The target is a HEAT repeat domain-containing protein from Armatimonadota, possibly a single domain of it: MKGTITGTGQQIVRNPTAASLMADIRSGDRALRHRAIVQSTLIGTPLIADLGRALGGDPAIVRAAQEALRRVVHHAARPLAASERRTACRELLKLTDPALPRAARVEALSLLGCVGNADVVPGLAGLLKDPDVAEEARMALARLPGSAARRALAATRTGFANEPAGRYPAASSRS

The starting design is a 64-residue minibinder: MSRRLSLREKRELLAAKGREMRARGERPTPAAVVEAVGSEQVRRAWARGDLIPDDDWYRSDRAA

Predicted starting complex, target first:
């Protein structure tokens, strides 16, 4: 780790910590928020929980946290980073908790659709019955590869249009 | 030998491909857009972590 003073005498540039990055994300200083976004992948998946929890507040902070979160998650999904990707997915599933702001749940579901695999299907399928985020969970499952996601979506469709009359309310078919 | 692409040019290729795929009604993931571009320079930059997806190449959904 090292800090460097630039020729202008400006701030000492140091390797960030999770705490310093989150403080910069939450600051009133646009330049500090931008620097934290750019540096977020130096810390990576340990930031996901805090970035997700920051999505419920001040719009400037939300925008910065969302951008940092997207950078961290997509970086974790690069080739040859399977363990990092697995950690990111685990943390994203925690952000779907009903106690969290809807914005955090929705962003986590969007990202899970981009980087998830069969391991996240049970968690997403459980959200299909949550009216707050059911559509977002469906969209995430629709993007995932593999038969488990398809089966989970098919089970939801049979729960409305294909059920016997009188047991379930009729609903629009999917498509 | 292939012409060396700047990081900006790589991002522009990904953005253009992503828009093309979405115009066809697809909802590609970032990895799918990288594969569709078909450039080894882009693929290597992606693997190194030099490229971060943005709204132009992968996301089609509105914010909540």
């Amino acid at each position: 780790m090292k800090g460097t003073i630039t020729g202008t005498g400006q701030q000492i540039v140091r390797n960030p910590t999770a705490a310093s990055l989150m403080a910069d994300i939450r600051s009133g200083d646009r330049a500090l928020r931008h620097r934290a976004i750019v540096q977020s992948t130096l810390i990576g998946t340990p930031l996901i929980a805090d970035l997700g929890r920051a999505l419920g507040g001040d719009p400037a902070i939300v925008r910065a946290a969302q951008e940092a979160l997207r950078r961290v998650v997509h970086h974790a999904a690069r080739p040859l980073a399977a363990s990092e990707r697995r950690t990111a997915c685990r943390e994203l599933l925690k952000l779907t908790d009903p106690a969290l702001p809807r914005a955090a749940r929705v962003e986590a579901l969007s990202l899970l659709g981009c980087v998830g695999n069969a391991d996240v299907v049970p968690g997403l399928a459980g959200l299909l019955k949550d009216p707050d985020v059911a559509e977002e969970a469906r969209m995430a499952l629709a993007r995932l590869p593999g038969s488990a996601a398809r089966r989970a979506l098919a089970a939801t469709r049979t729960g409305f249009a294909n059920e016997p009359a009188g047991r379930y309310p009729a609903a629009s078919s999917r498509s | 030998m292939s012409r060396r692409l700047s990081l900006r040019e790589k991002r522009e290729l990904l953005a253009a491909k992503g828009r093309e795929m979405r115009a066809r009604g697809e909802r590609p993931t970032p990895a799918a857009v990288v594969e569709a571009v078909g450039s080894e320079q882009v693929r290597r930059a992606w693997a190194r972590g030099d490229l971060i997806p943005d709204d132009d190449w992968y996301r089609s959904d509105r914010a909540a």

The site is largely helical. It combines the target's basic Arg70, Arg71, Arg78 and Arg143 with packing surfaces at His74, Pro79 and Cys114. At the start, Trp46 and Ala47 in the binder's third helix sit against target Pro79, and the following loop runs past target Arg71 and His74. Binder residues 28 to 30 meet target Cys114 and Arg143. All structures and binding effects here are predictions from modelled interfaces, and none is measured. Each round modifies the parent, meaning the best design so far.

## Round 1: K10L

The predicted effect of K10L on binding is strongly favorable. Neither lysine nor leucine at this position in the first helix makes a lasting contact with the target, but the pose shifts. Binder Trp46 gains a hydrogen bond to the backbone of target His74 and packs against Ala77, and binder Ile52 reaches His74, while binder Pro53 and Tyr58 lose contacts. The benefit is presumably indirect, perhaps through the binder's own fold. This variant becomes the parent.

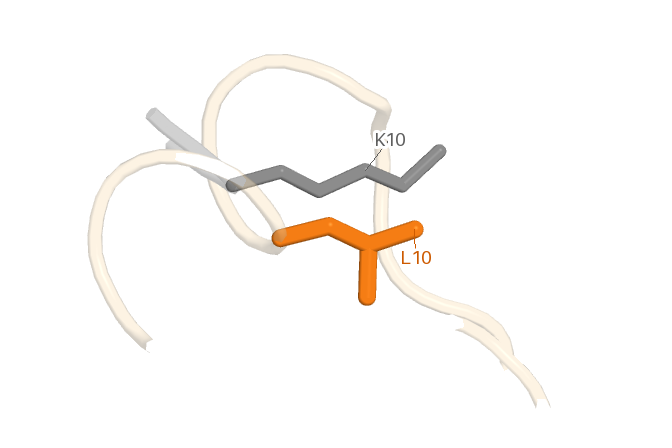
K10L, with the old side chain gray and the new one orange; target residues, blue in close-ups, are too distant to appear here. Each close-up shows one of several predicted models, with close polar atoms joined by dashes; the text goes by what most predictions agree on, which may be fewer bonds.

## Round 2: I52E

With I52E, the binder is predicted to bind far worse. In the parent, this loop isoleucine rests against target Arg71, His74 and His75, whereas the variant cannot be placed reliably. Despite the nearby positive charge, the spot appears to need nonpolar packing more than a carboxylate.

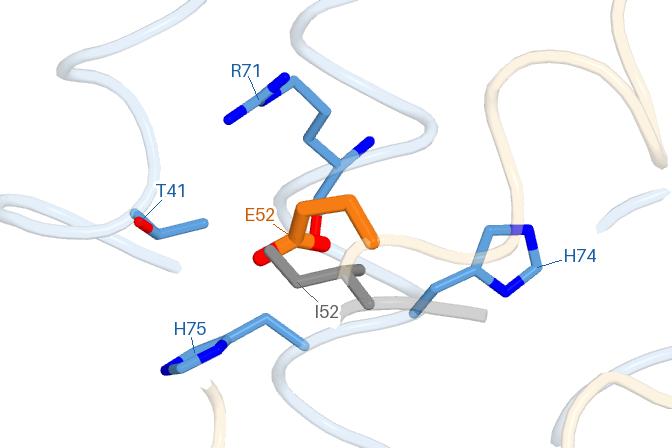
I52E beside target Thr41, Arg71, His74 and His75.

## Round 3: R27F, R43I, I52S, D56W

Predicted affinity after R27F, R43I, I52S and D56W is greatly reduced, and no dependable pose emerges. Binder Arg27 and Arg43 only graze the target. Losing the packing of binder Ile52 and the salt bridge from Asp56 to target Arg70 seems more serious, although the effects cannot be separated.

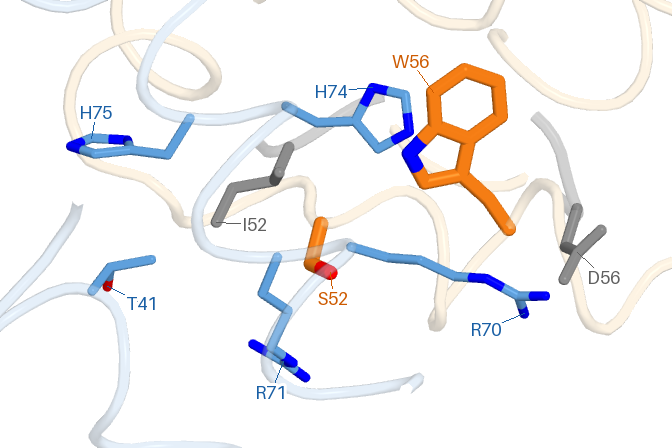
I52S and D56W near target Arg70, Arg71, His74 and His75.

## Round 4: P30A, R43E, W46L, D56N

For the variant with P30A, R43E, W46L and D56N, the modelled interface binds far worse, and its geometry is uncertain. Leucine lacks the ring NH with which binder Trp46 can bond to the backbone of target His74. Asparagine lacks the charge for target Arg70, and alanine offers target Cys114 less surface than proline. Any of these could contribute.

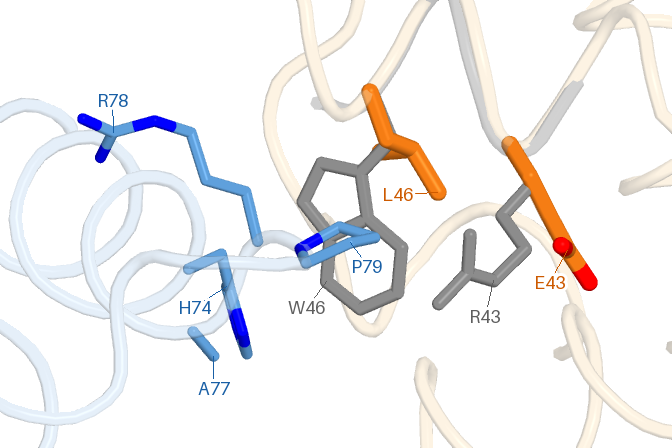
W46L and R43E laid onto the parent's pose, with target His74, Ala77, Arg78 and Pro79.

## Round 5: R27W, W46E, A47Q, D55Y

One would expect the variant with R27W, W46E, A47Q and D55Y to bind much more weakly than the parent. It has no well-defined placement. The replacements remove both the aromatic ring lying on target Ala77, Arg78 and Pro79 and the salt bridge from binder Asp55 to target Arg143, so no single cause can be assigned.

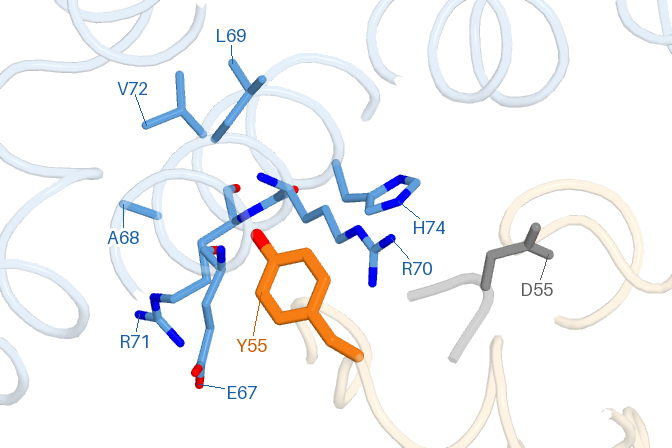
D55Y laid onto the parent's pose, near target Glu67, Arg70, Arg71 and His74.

## Round 6: R43P, P53E, D54E, D56Y

Binding after R43P, P53E, D54E and D56Y is tentatively predicted to be much reduced. Without a trustworthy pose, the reasons are conjecture. Proline may disrupt the binder's third helix, the loop passing target His74 may change shape, and tyrosine cannot keep the salt bridge to target Arg70.

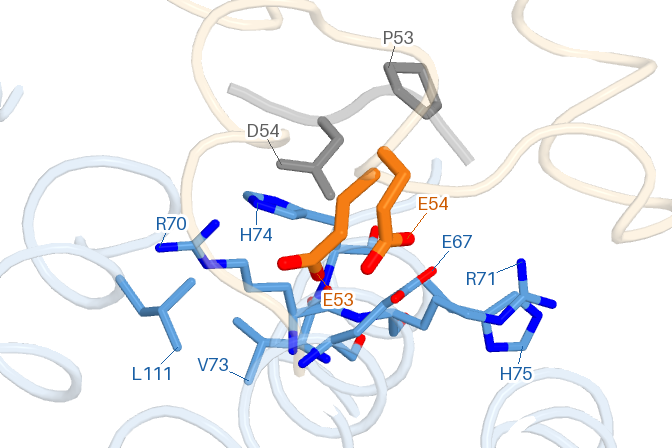
P53E and D54E laid onto the parent's pose, near target Arg70, Arg71, His74 and His75.

## Round 7: I52H

The computed effect of I52H on binding is severely detrimental, leaving the binder without a reliable position. A flat, polar imidazole seems a poor substitute for the branched hydrocarbon that fits against target Arg71, His74 and His75.

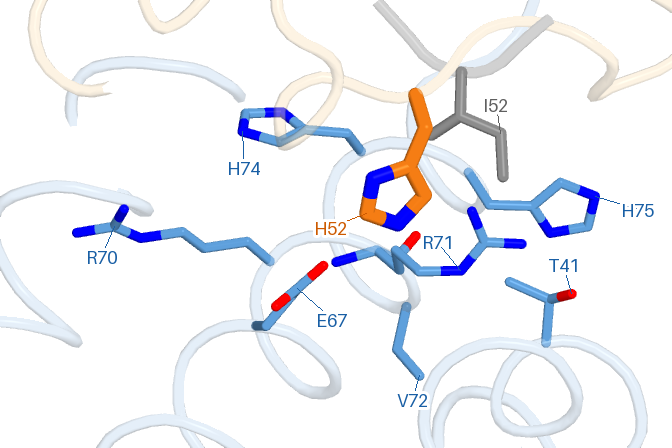
I52H laid onto the parent's pose, among target Thr41, Arg71, His74 and His75.

## Round 8: P28V, G38D, W46F, D56F

If P28V, G38D, W46F and D56F are made, the binder is expected to bind far worse. The pose is unresolved. The phenylalanines can supply neither the tryptophan's hydrogen bond to target His74 nor the aspartate's salt bridge to target Arg70. Replacing a loop proline and glycine may also disturb the binder's backbone.

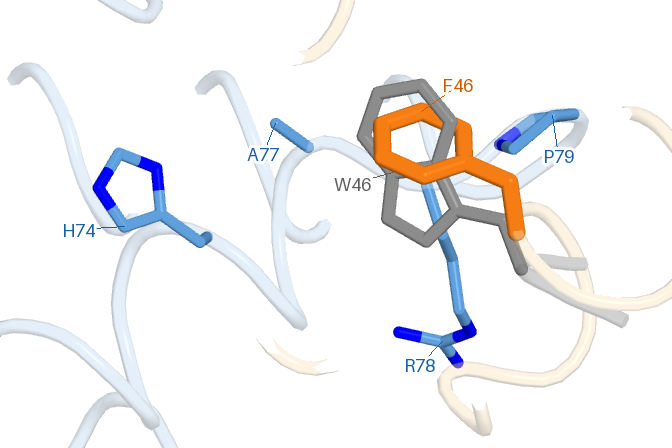
W46F laid onto the parent's pose, with target His74, Ala77, Arg78 and Pro79.

## Round 9: P28Q

Modelled affinity after P28Q is sharply reduced. Glutamine keeps this loop position's backbone hydrogen bond to target Arg143, but the binder moves. Its Ala47 leaves target Pro79 and its Asp55 loses the salt bridge to Arg143, while Gly49 and Tyr58 gain contacts with target Arg71 and Cys114, respectively. Proline's rigidity may help hold the more favorable arrangement.

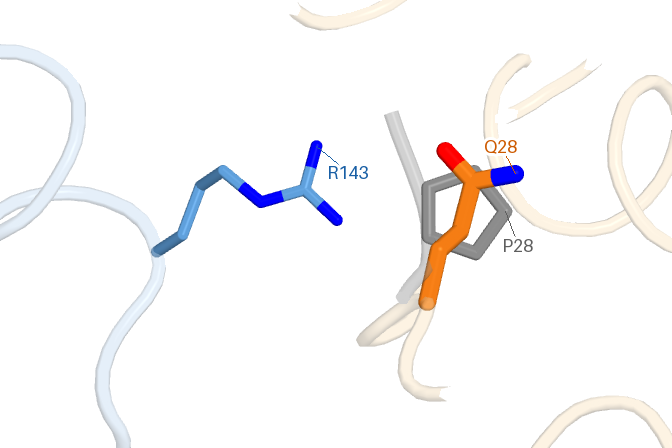
P28Q beside target Arg143.

## Round 10: I52T

For the I52T variant, the interface is predicted to bind far worse. Threonine still touches target Arg71 but loses His74 and His75. In the shifted pose, binder Trp46 also gives up its hydrogen bond and its contact with target Ala77. Together with the glutamate and histidine results, this suggests that position 52 needs hydrophobic bulk, and that branching alone is insufficient.

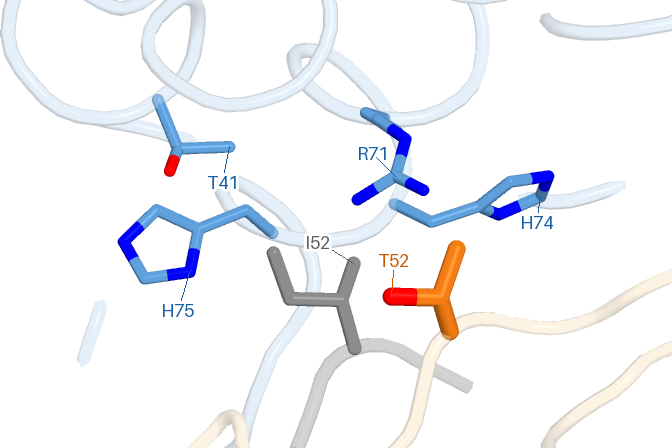
I52T with target Thr41, Arg71, His74 and His75.

## Round 11: R43Y, A47G, D55S, D56S

One would expect R43Y, A47G, D55S and D56S together to weaken binding. The pose shifts, with binder Tyr43 settling on target Pro79 and Gly47 losing the alanine's contact there. Neither serine engages the target steadily, so the salt bridges to target Arg143 and Arg70 disappear, plausibly outweighing the new packing.

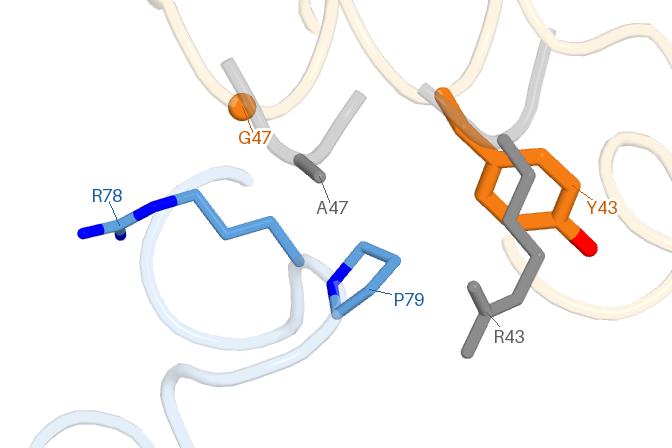
A47G and R43Y beside target Arg78 and Pro79.

## Round 12: D56F

Binding after D56F is tentatively predicted to be reduced. Phenylalanine lies against target Arg70, where aspartate forms a salt bridge. With no other contact changes evident, charge pairing appears more valuable than aromatic packing at this loop position.

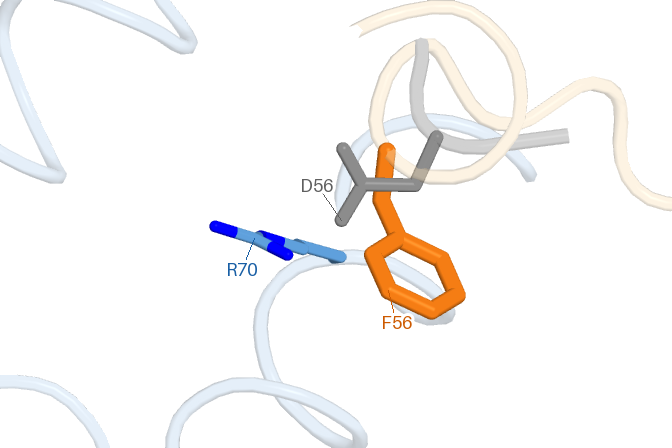
D56F beside target Arg70.

## Round 13: D55E

The predicted effect of D55E on binding is about neutral. Glutamate preserves both the packing on target Cys114 and the salt bridge to Arg143, suggesting that either length of acidic side chain fits. The parent keeps aspartate and still carries only K10L.

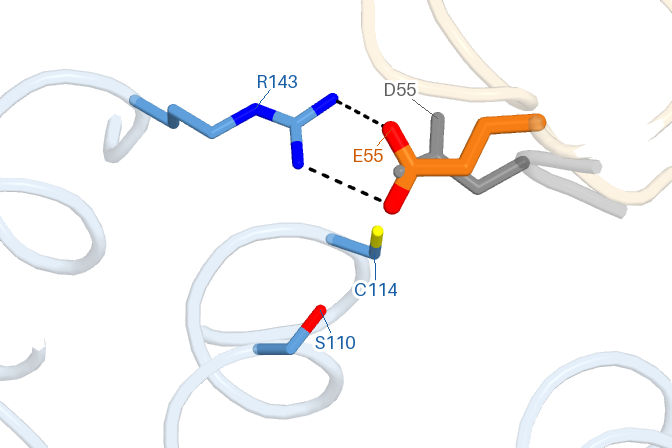
D55E with target Ser110, Cys114 and Arg143.

## Round 14: R22E, P28E, T29L, A47Y

With R22E, P28E, T29L and A47Y, the binder is predicted to bind far worse and finds no convincing pose. R22E removes a like charge near target Arg143, which might seem helpful. However, the binder also loses rigid Pro28 and presents larger side chains toward target Cys114 and Pro79, and these effects remain entangled.

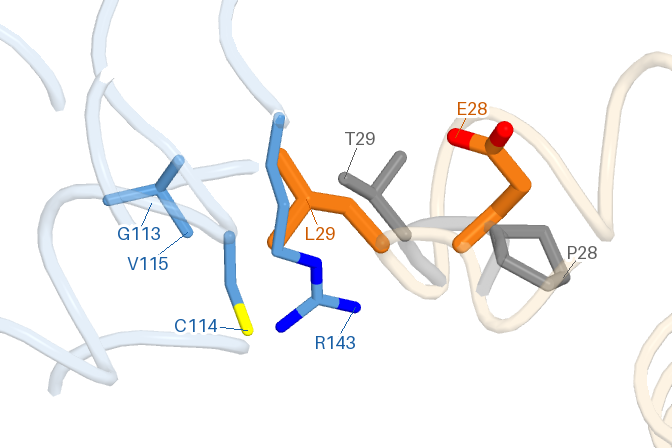
T29L and P28E laid onto the parent's pose, with target Gly113, Cys114, Val115 and Arg143.

## Round 15: W46Y

Computed affinity after W46Y is reduced. Tyrosine hydrogen-bonds to target His74 and packs on His74 and Arg78, but lacks tryptophan's contacts with Ala77 and Pro79. The binder shifts, gaining some contacts while its Pro28, Thr29 and Ala47 lose theirs with target Arg143, Cys114 and Pro79. The larger indole probably spans this patch better.

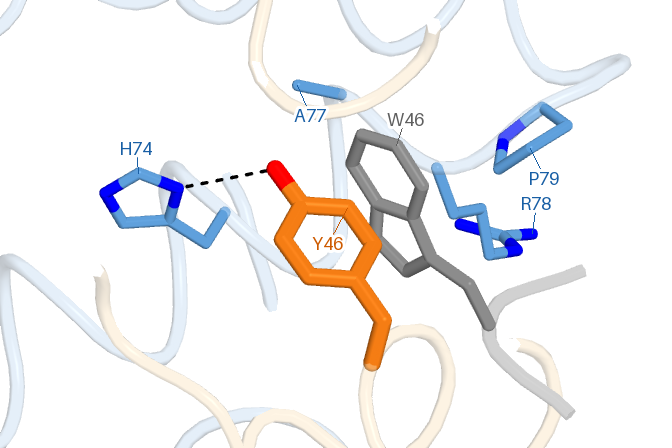
W46Y with target His74, Ala77, Arg78 and Pro79.

## Round 16: T29R

For the T29R variant, the modelled interface binds better. The loop threonine packs only on target Cys114. Arginine hydrogen-bonds to the backbone of target Gly113, Cys114 and Gly116 and to Asn117, while lying against Cys114, Val115, Arg143 and Pro145. Its reach and hydrogen-bond donors likely suit the backbone carbonyls here, even within a basic site. Binder Pro30 and Ala47 lose their packing, but T29R is carried forward.

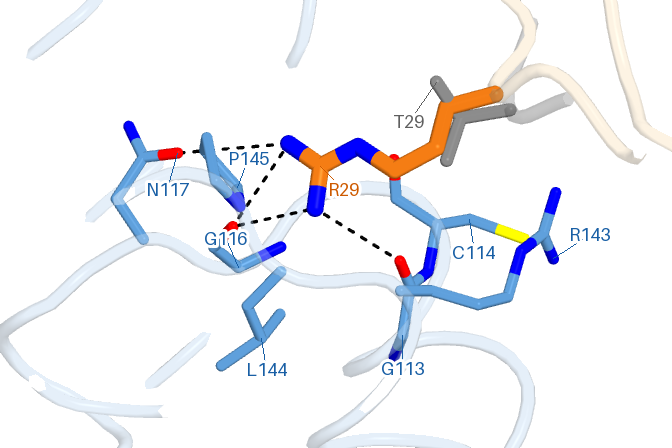
T29R among target Gly113, Cys114, Gly116, Asn117, Arg143 and Pro145.

## Round 17: R27Q, R29L, W46F, R48V

One would expect the variant with R27Q, R29L, W46F and R48V to bind much more weakly than the new parent. Its placement is uncertain. Leucine and phenylalanine cannot reproduce the hydrogen bonds that binder Arg29 and Trp46 donate to the target backbone, a likely explanation that this round does not isolate.

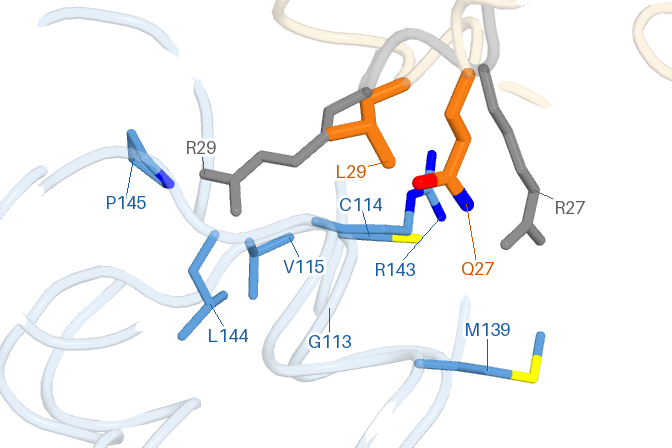
R29L and R27Q laid onto the parent's pose, near target Cys114, Val115, Arg143 and Pro145.

## Round 18: R27L

Binding after R27L is provisionally predicted to be reduced. Leucine keeps this loop position's packing on target Arg143 and removes a like-charge pairing, and binder Pro30 regains target Cys114. These contacts do not explain the decline.

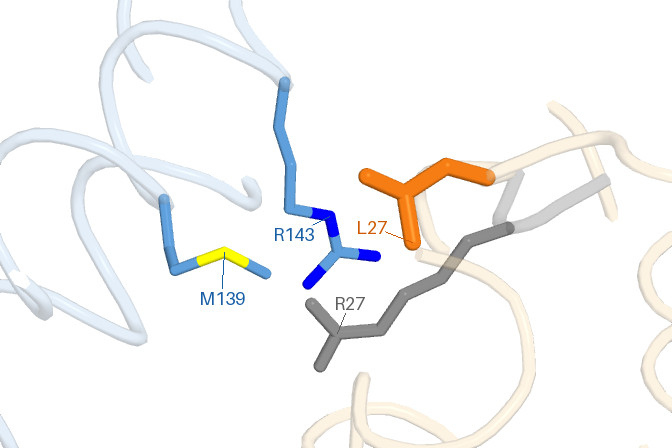
R27L beside target Met139 and Arg143.

## Round 19: R4E, E26R, R27L, R59K

The combined effect of R4E, E26R, R27L and R59K on binding is predicted to be favorable. Binder Arg26 hydrogen-bonds to the backbone of target Ala142, whereas the glutamate it replaces has no stable contact. Binder Leu27 rests on target Arg143, Lys59 just brushes target Ser110, and position 4 stays off the interface. Binder Arg29 adds a bond to the Arg143 backbone, and Pro30 returns to target Cys114. Since R27L alone is unfavorable, the gain appears to depend on its companions, with E26R a plausible but unproven contributor. All four replacements are kept.

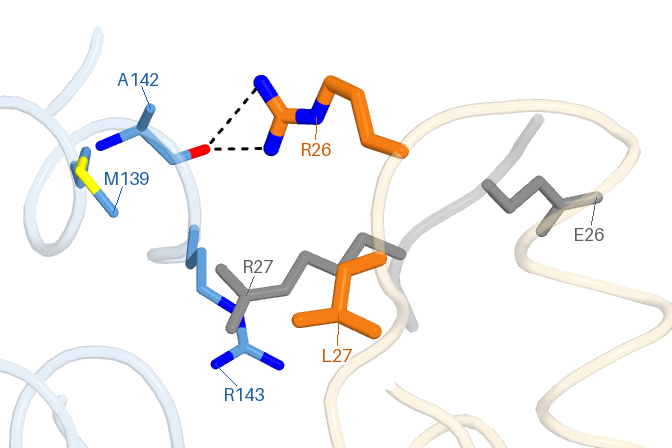
R27L and E26R with target Met139, Ala142 and Arg143.

## The final design

The round 19 variant is the best overall and is predicted to bind far better than the start, through a confidently modelled interface. It carries R4E, K10L, E26R, R27L, T29R and R59K: MSRELSLRELRELLAAKGREMRARGRLPRPAAVVEAVGSEQVRRAWARGDLIPDDDWYKSDRAA

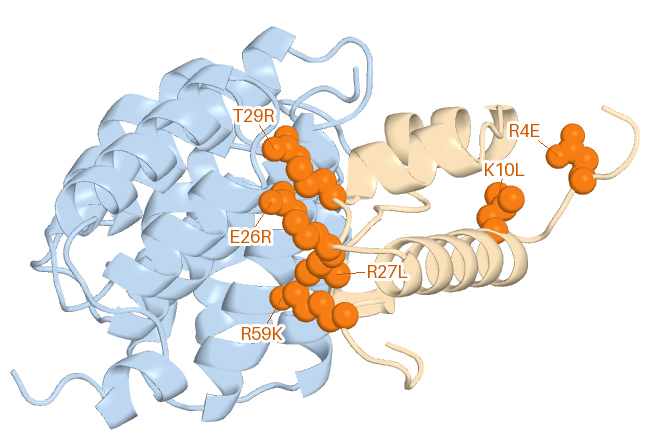
The final complex, with the target pale blue, the binder pale orange and side chains that differ from the start as orange spheres.

## What the target wants

Along the target's stretch from Arg71 to Pro79, the predictions favor well-fitted hydrophobic side chains. Tryptophan at binder position 46 supplies a broad ring and a hydrogen bond to the target backbone, and isoleucine at 52 supplies nonpolar bulk. Target Arg143 and Arg70 are best met by acids, with aspartate or glutamate at binder position 55 and aspartate at 56.

Around target Cys114 and Ala142, the predictions favor long hydrogen-bond donors that reach the backbone: arginine at binder position 29 and, less certainly, at 26. They also favor proline at 28 and leucine at 10, probably for their influence on the binder's shape and pose. They disfavor polar or charged residues at 52, smaller side chains at 46, loss of the acidic pair or of Pro28, and replacing several of these interface residues at once.